# Varying an antibody Fv against ubiquitin

Our target was ubiquitin from Sulfolobaceae.

Target sequence: MVKVILRGPLSNTFGQSIFLINDDNLISVLKNFDKFGLIIDQGKVKPGYIVLVNGKDSRLLDTVTLGDSDVVEIIPINHGG

Starting antibody Fv: VH: QVQLQESGPGLVKPSETLSLTCTVSGFSVREYSWHWVRQAPGKGLEWLGVIYGSGTTVYNTPFTSRLTISVDTSKNQFSLKLSSVTAADTAVYYCARLTLTDLDHWGQGTLVTVSS VL: EIVLTQSPDFQSVTPKEKVTITCRASQSVDSFLHWYQQKPDQSPKLLIKHASELVSGIPSRFSGSGSGTDFTLTINSLEAEDAATYYCQQVLDVPYTFGQGTKLEIK

Every structure and binding effect here came from prediction, not from measurement.

## 1. VH G53A + VH V58I

We began in CDR-H2, numbering each chain sequentially and marking binder residues VH or VL. VH Gly53 grazed the target's Asp57 and Leu60, while VH Val58 rested against its Ile77.

The model suggested that these changes left affinity far lower, so the start remained the running best. No reliable pose emerged. Both residues had grown, so crowding was plausible at either.

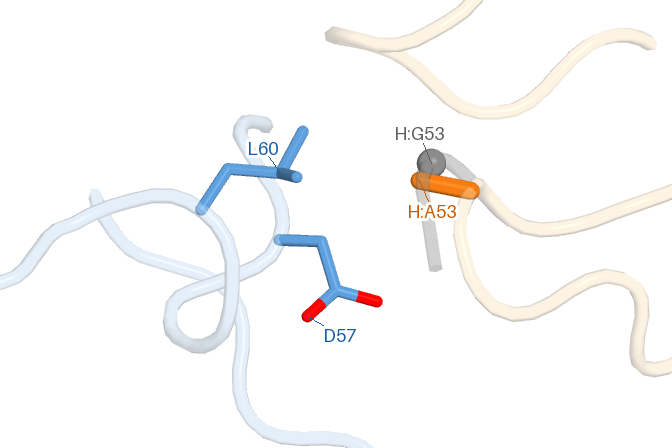
VH G53A near target Asp57 and Leu60, with the old residue gray, the new one orange and target residues blue. The close-ups each come from a single predicted structure, whose polar contacts are dashed; the description keeps to bonds found in a majority of the models.

## 2. VH R30Y + VL Y96T

VH Arg30 brushed target Leu60, and VL Tyr96 hydrogen-bonded to target Arg7.

By the model's reckoning, this variant bound about as well as the running best, which stayed. VH Tyr30 leaned on Leu60 and contacts appeared elsewhere, but VL Thr96 made no lasting contact. Gains and losses may have cancelled.

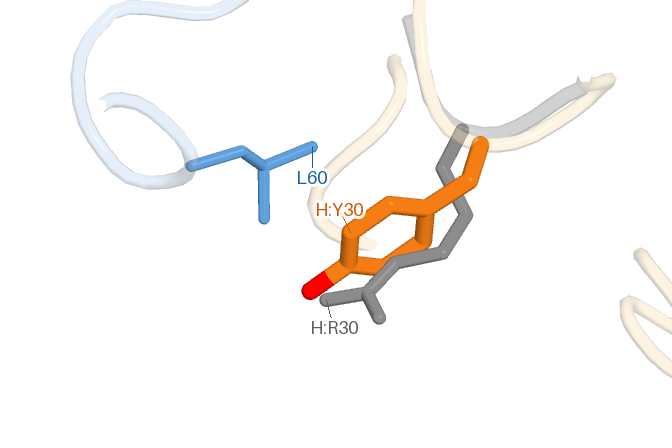
VH R30Y beside target Leu60.

## 3. VH Y52F + VL V91D

VH Tyr52 lay against target Ile50 and Ile75, and the backbone of VL Val91 hydrogen-bonded to target Arg7.

With these changes, engagement was predicted to be enhanced, and both were carried forward. VH Phe52 kept the isoleucine contacts, VL Asp91 only skimmed Arg7, and VL Tyr96 lost its bond to that arginine. Those contacts did not explain the gain. Perhaps shedding a hydroxyl suited the greasy patch, or the aspartate attracted Arg7 from a distance.

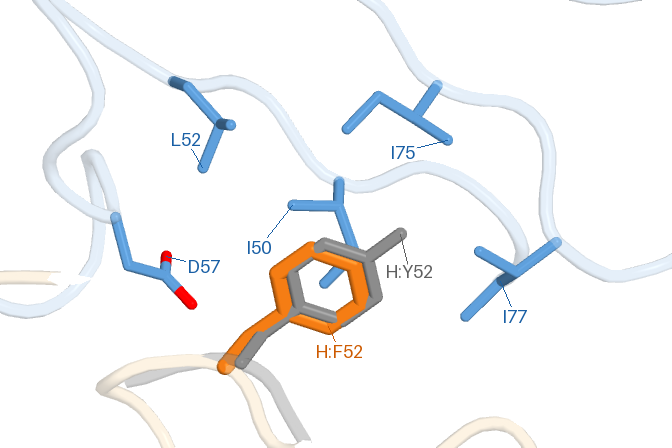
VH Y52F with target Ile50, Leu52 and Ile75.

## 4. VH R30I + VL L92D

VH Arg30 just reached target Leu60, while VL Leu92 shared a backbone hydrogen bond with target Gly8.

The model put affinity about where it had been, and neither change was kept. VH Ile30 remained peripheral. VL Asp92 kept the backbone bond and added another to Gly8, perhaps offset by packing lost at target Arg7 and Ser17.

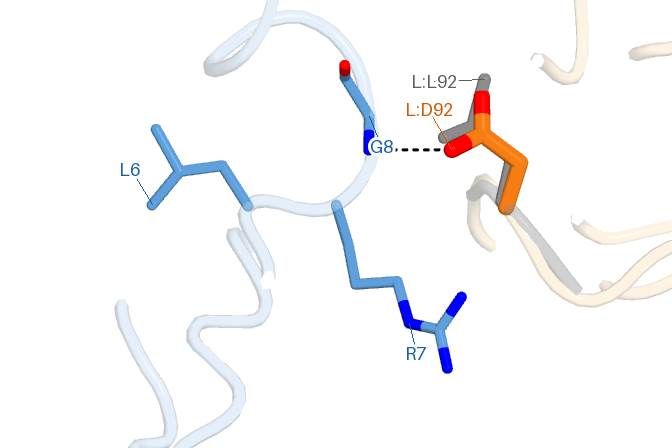
VL L92D with target Leu6, Arg7 and Gly8.

## 5. VH S33M + VH F52Q

VH Ser33 lightly touched target Leu52 and Gly55, and VH Phe52 covered target Ile50 and Ile75.

This variant was computed to be a far weaker binder than the running best, and was dropped without a dependable pose. Polar glutamine probably made a poor partner for isoleucines, although the long methionine could also have interfered.

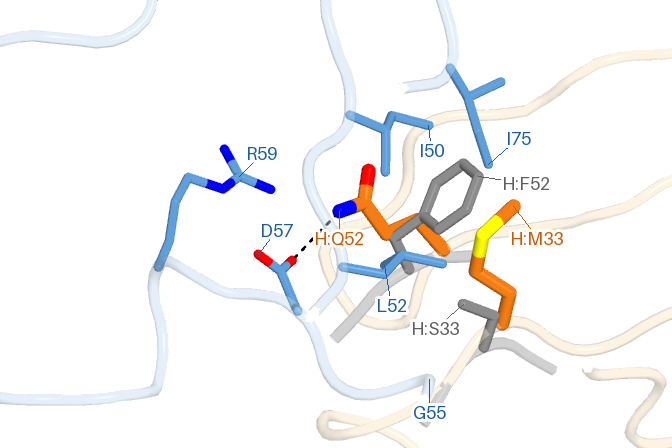
VH S33M + VH F52Q with target Ile50, Leu52, Gly55 and Ile75.

## 6. VH G53K + VL D91Y

VH Gly53 sat at the edge of target Asp57 and Leu60, and VL Asp91 was in faint contact with target Arg7.

Once the binder took on this pair, its expected engagement was severely impaired, and the running best stood. The model could not place the variant confidently. Either larger side chain might have lacked room.

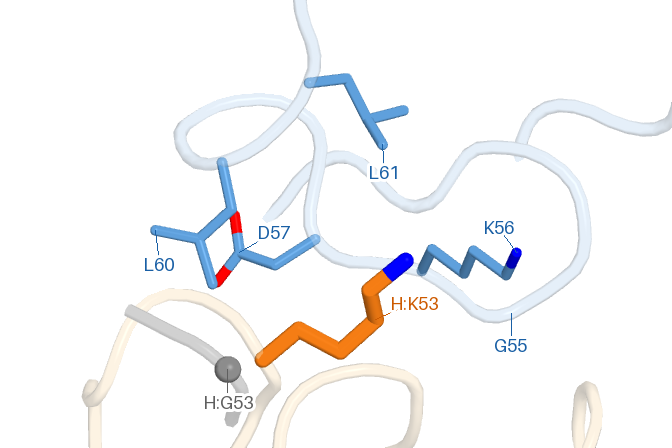
VH G53K, laid onto the earlier design's pose, near target Lys56, Asp57 and Leu60.

## 7. VH S54R + VL F32N

VH Ser54 hydrogen-bonded to target Asp57 and Arg59, while VL Phe32 lay across target Ile5, Arg7 and Ser17.

The model suggested that affinity stayed roughly level, so the running best held. The pose shifted, however. VH Arg54 formed a salt bridge with Asp57 but approached the positive Arg59, and VL Asn32 hydrogen-bonded to Arg7 and Ser17. Repulsion and lost packing may have offset the new bonds.

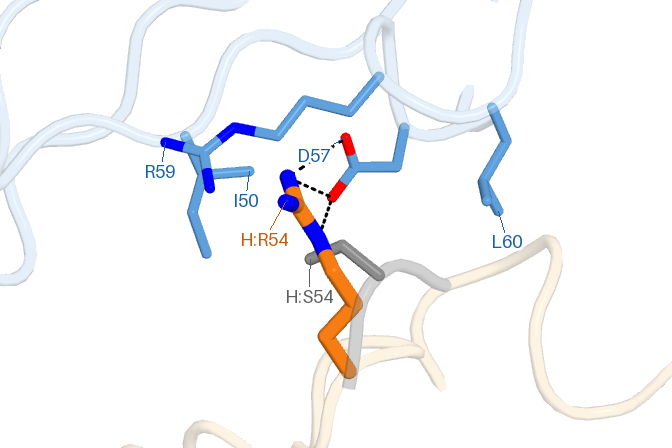
VH S54R with target Asp57 and Arg59.

## 8. VH F52V + VL D93S

Recall that VH Phe52 covered target Ile50 and Ile75. VL Asp93 touched target Gly8 and hydrogen-bonded to target His79.

By the model's reckoning, this variant bound far more weakly, and it was discarded. It gave no trustworthy pose. A second failure without the ring at VH 52 suggested that the ring mattered, though each time another change came with it.

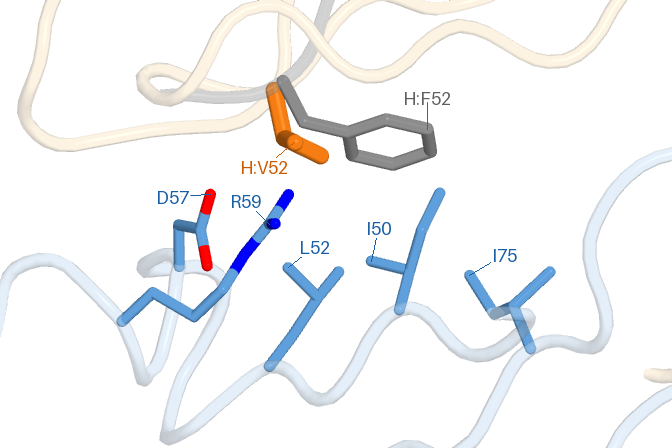
VH F52V with target Ile50, Leu52 and Ile75.

## 9. VH E31Y + VH G53N

Both original residues made only glancing contact, VH Glu31 with target Gly55, Lys56 and Asp57, and VH Gly53 with target Asp57 and Leu60.

With this pair, predicted engagement fell steeply, and neither change survived. The pose was again uncertain. Alanine, lysine and asparagine at VH 53 had now all accompanied large losses, suggesting that the loop needed glycine's small size or backbone freedom.

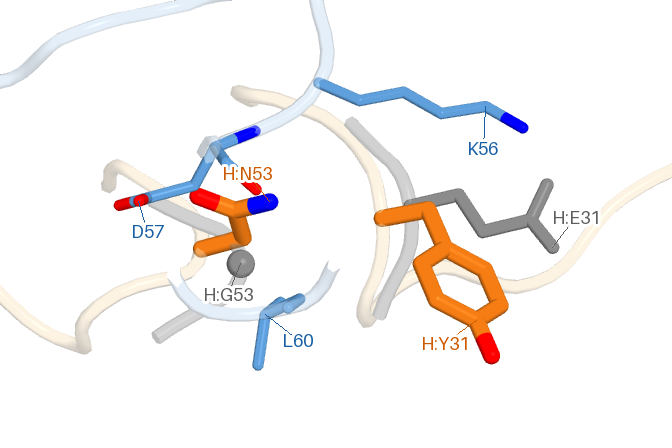
VH E31Y + VH G53N with target Lys56, Asp57 and Leu60.

## 10. VH Y32Q + VL F32G

Now consider two rings. VH Tyr32 rested on target Gly55 and Lys56, and VL Phe32 on target Ile5, Arg7 and Ser17.

The model indicated that replacing them lowered affinity, so both rings stayed. VH Gln32 hardly reached the target, and VL Gly32 had no stable contact. Lost packing at either site was the likely cost.

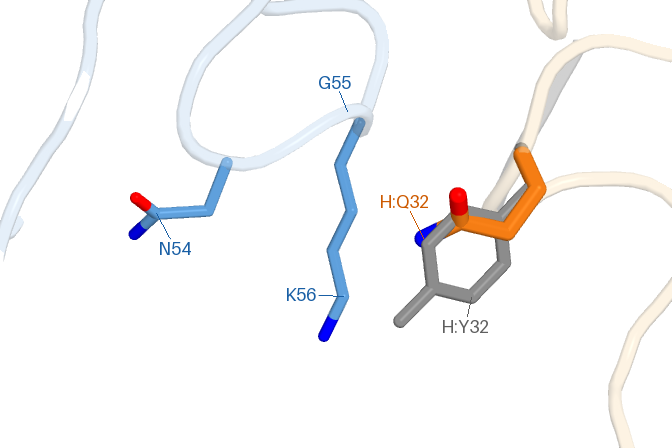
VH Y32Q with target Asn54, Gly55 and Lys56.

## 11. VH E31L + VL D91Y

VH Glu31 still skirted the target loop from Gly55 to Asp57, and VL Asp91 grazed target Arg7.

This variant was modelled as a stronger binder and became the running best. VH Leu31 nestled against target Lys56 and Leu60 and made a backbone bond with Asp57. The VL Tyr91 backbone and VL Tyr96 bonded to Arg7, while VH Thr101 reached target Val71.

Leucine plausibly suited Leu60 and the lysine's hydrocarbon stem, though the credit could not be divided. Notice also that VL D91Y was tolerated here, pointing to VH G53K as the trouble in trial 6.

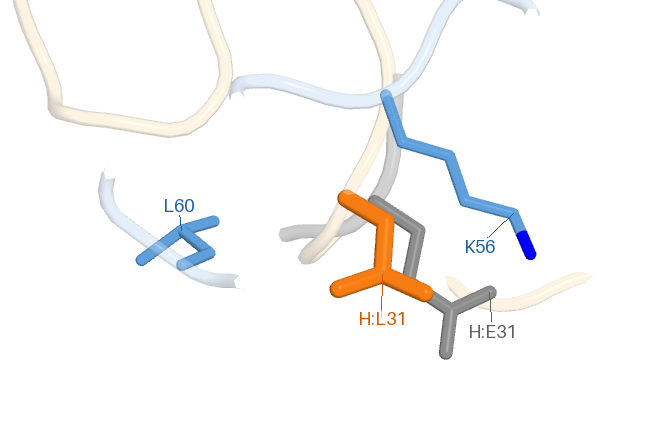
VH E31L with target Lys56 and Leu60.

## 12. VH L100V + VL L92Y

VH Leu100, in CDR-H3, touched target Ile5. VL Leu92 lay against target Arg7 and Gly8, bonding to the latter's backbone.

With these changes, engagement was expected to be roughly preserved, and they were not adopted. VH Val100 met target Glu73 instead, and VL Tyr92 added a bond to Gly8. Contacts lost at target Asp57 and Val71 may have evened things out.

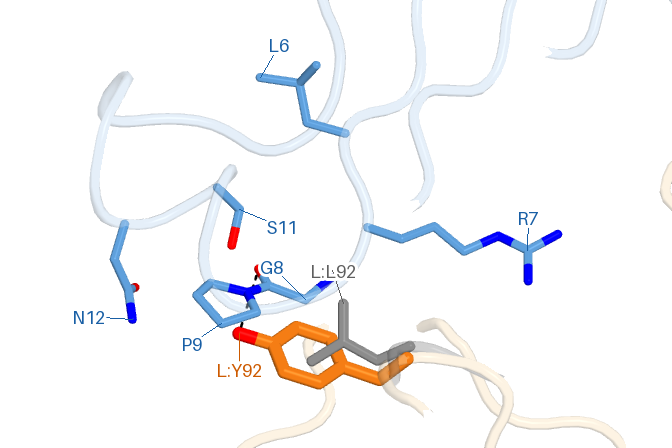
VL L92Y with target Arg7, Gly8 and Pro9.

## 13. VH L100Y + VL Y91D

VH Leu100 again started on target Ile5, while the VL Tyr91 backbone hydrogen-bonded to target Arg7.

The model suggested that this pair raised affinity, giving a new running best. VH Tyr100 spanned Ile5, Val71 and Glu73 on the target's strands. VL Asp91 kept the backbone bond and this time formed a salt bridge with Arg7, although VL Tyr96 lost its bond there. Broader packing, charge pairing or both could have helped.

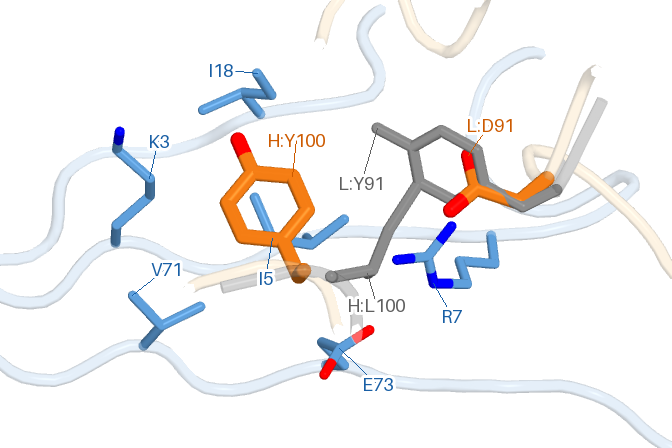
VH L100Y + VL Y91D with target Ile5, Arg7, Val71 and Glu73.

## 14. VH T56V + VL L92P

VH Thr56 touched target Ile50 and hydrogen-bonded to target Arg59. VL Leu92 leaned on target Arg7 and bonded to target Gly8.

By the model's reckoning, this was a far weaker binder, and it was set aside. VH Val56 kept Ile50 but had no hydroxyl for Arg59. VL Pro92 kept the Gly8 bond but lost the Arg7 packing. Either loss, or strain from proline, might have been responsible.

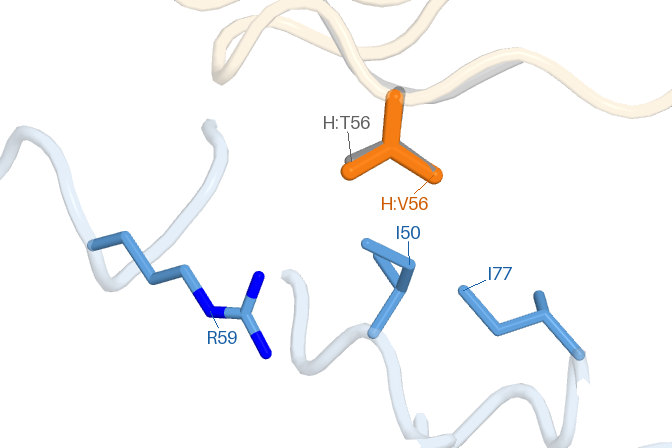
VH T56V with target Ile50, Arg59 and Ile77.

## 15. VH Y100F + VL F32W

VH Tyr100 covered target Ile5, Val71 and Glu73, and VL Phe32 met target Ile5, Arg7 and Ser17.

When the binder took on these changes, its predicted engagement was impaired, and neither was retained. VH Phe100 kept the same partners. VL Trp32 touched Ile5 and target Ile18 and bonded to Ser17, but left Arg7. That departure or the missing tyrosine hydroxyl may have mattered.

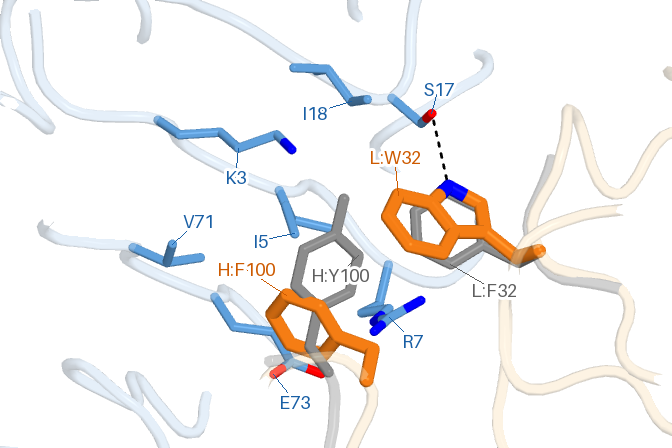
VH Y100F + VL F32W with target Ile5, Arg7, Ser17, Ile18, Val71 and Glu73.

## What the target wanted

The overall best came from trial 13 and was predicted to bind far better than the start. It carried VH E31L + VH Y52F + VH L100Y + VL V91D.

Final sequence: VH: QVQLQESGPGLVKPSETLSLTCTVSGFSVRLYSWHWVRQAPGKGLEWLGVIFGSGTTVYNTPFTSRLTISVDTSKNQFSLKLSSVTAADTAVYYCARLTYTDLDHWGQGTLVTVSS VL: EIVLTQSPDFQSVTPKEKVTITCRASQSVDSFLHWYQQKPDQSPKLLIKHASELVSGIPSRFSGSGSGTDFTLTINSLEAEDAATYYCQQDLDVPYTFGQGTKLEIK

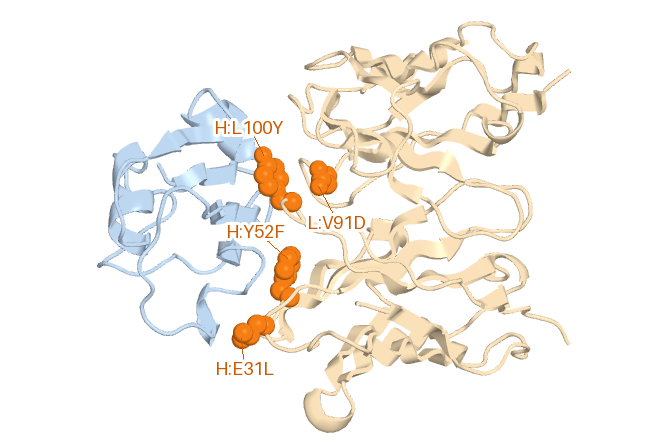
The final complex, with the target pale blue, the binder pale orange and side chains that differ from the start as orange spheres.

So what should you take away? Because changes came in pairs, each preference remained an inference. The predictions favored phenylalanine at VH 52 over target Ile50 and Ile75, leucine at VH 31 against target Lys56 and Leu60, and tyrosine at VH 100 across target Ile5, Val71 and Glu73. Around target Arg7, they favored aspartate at VL 91, though tyrosine also served, and phenylalanine at VL 32, where asparagine was tolerated. They also favored keeping VH Gly53, VH Tyr32 and the hydroxyl of VH Thr56.

VH 30 was forgiving, as was VL 92 apart from proline. The predictions argued against any side chain at VH 53, losing the ring at VH 52, and glycine or tryptophan at VL 32.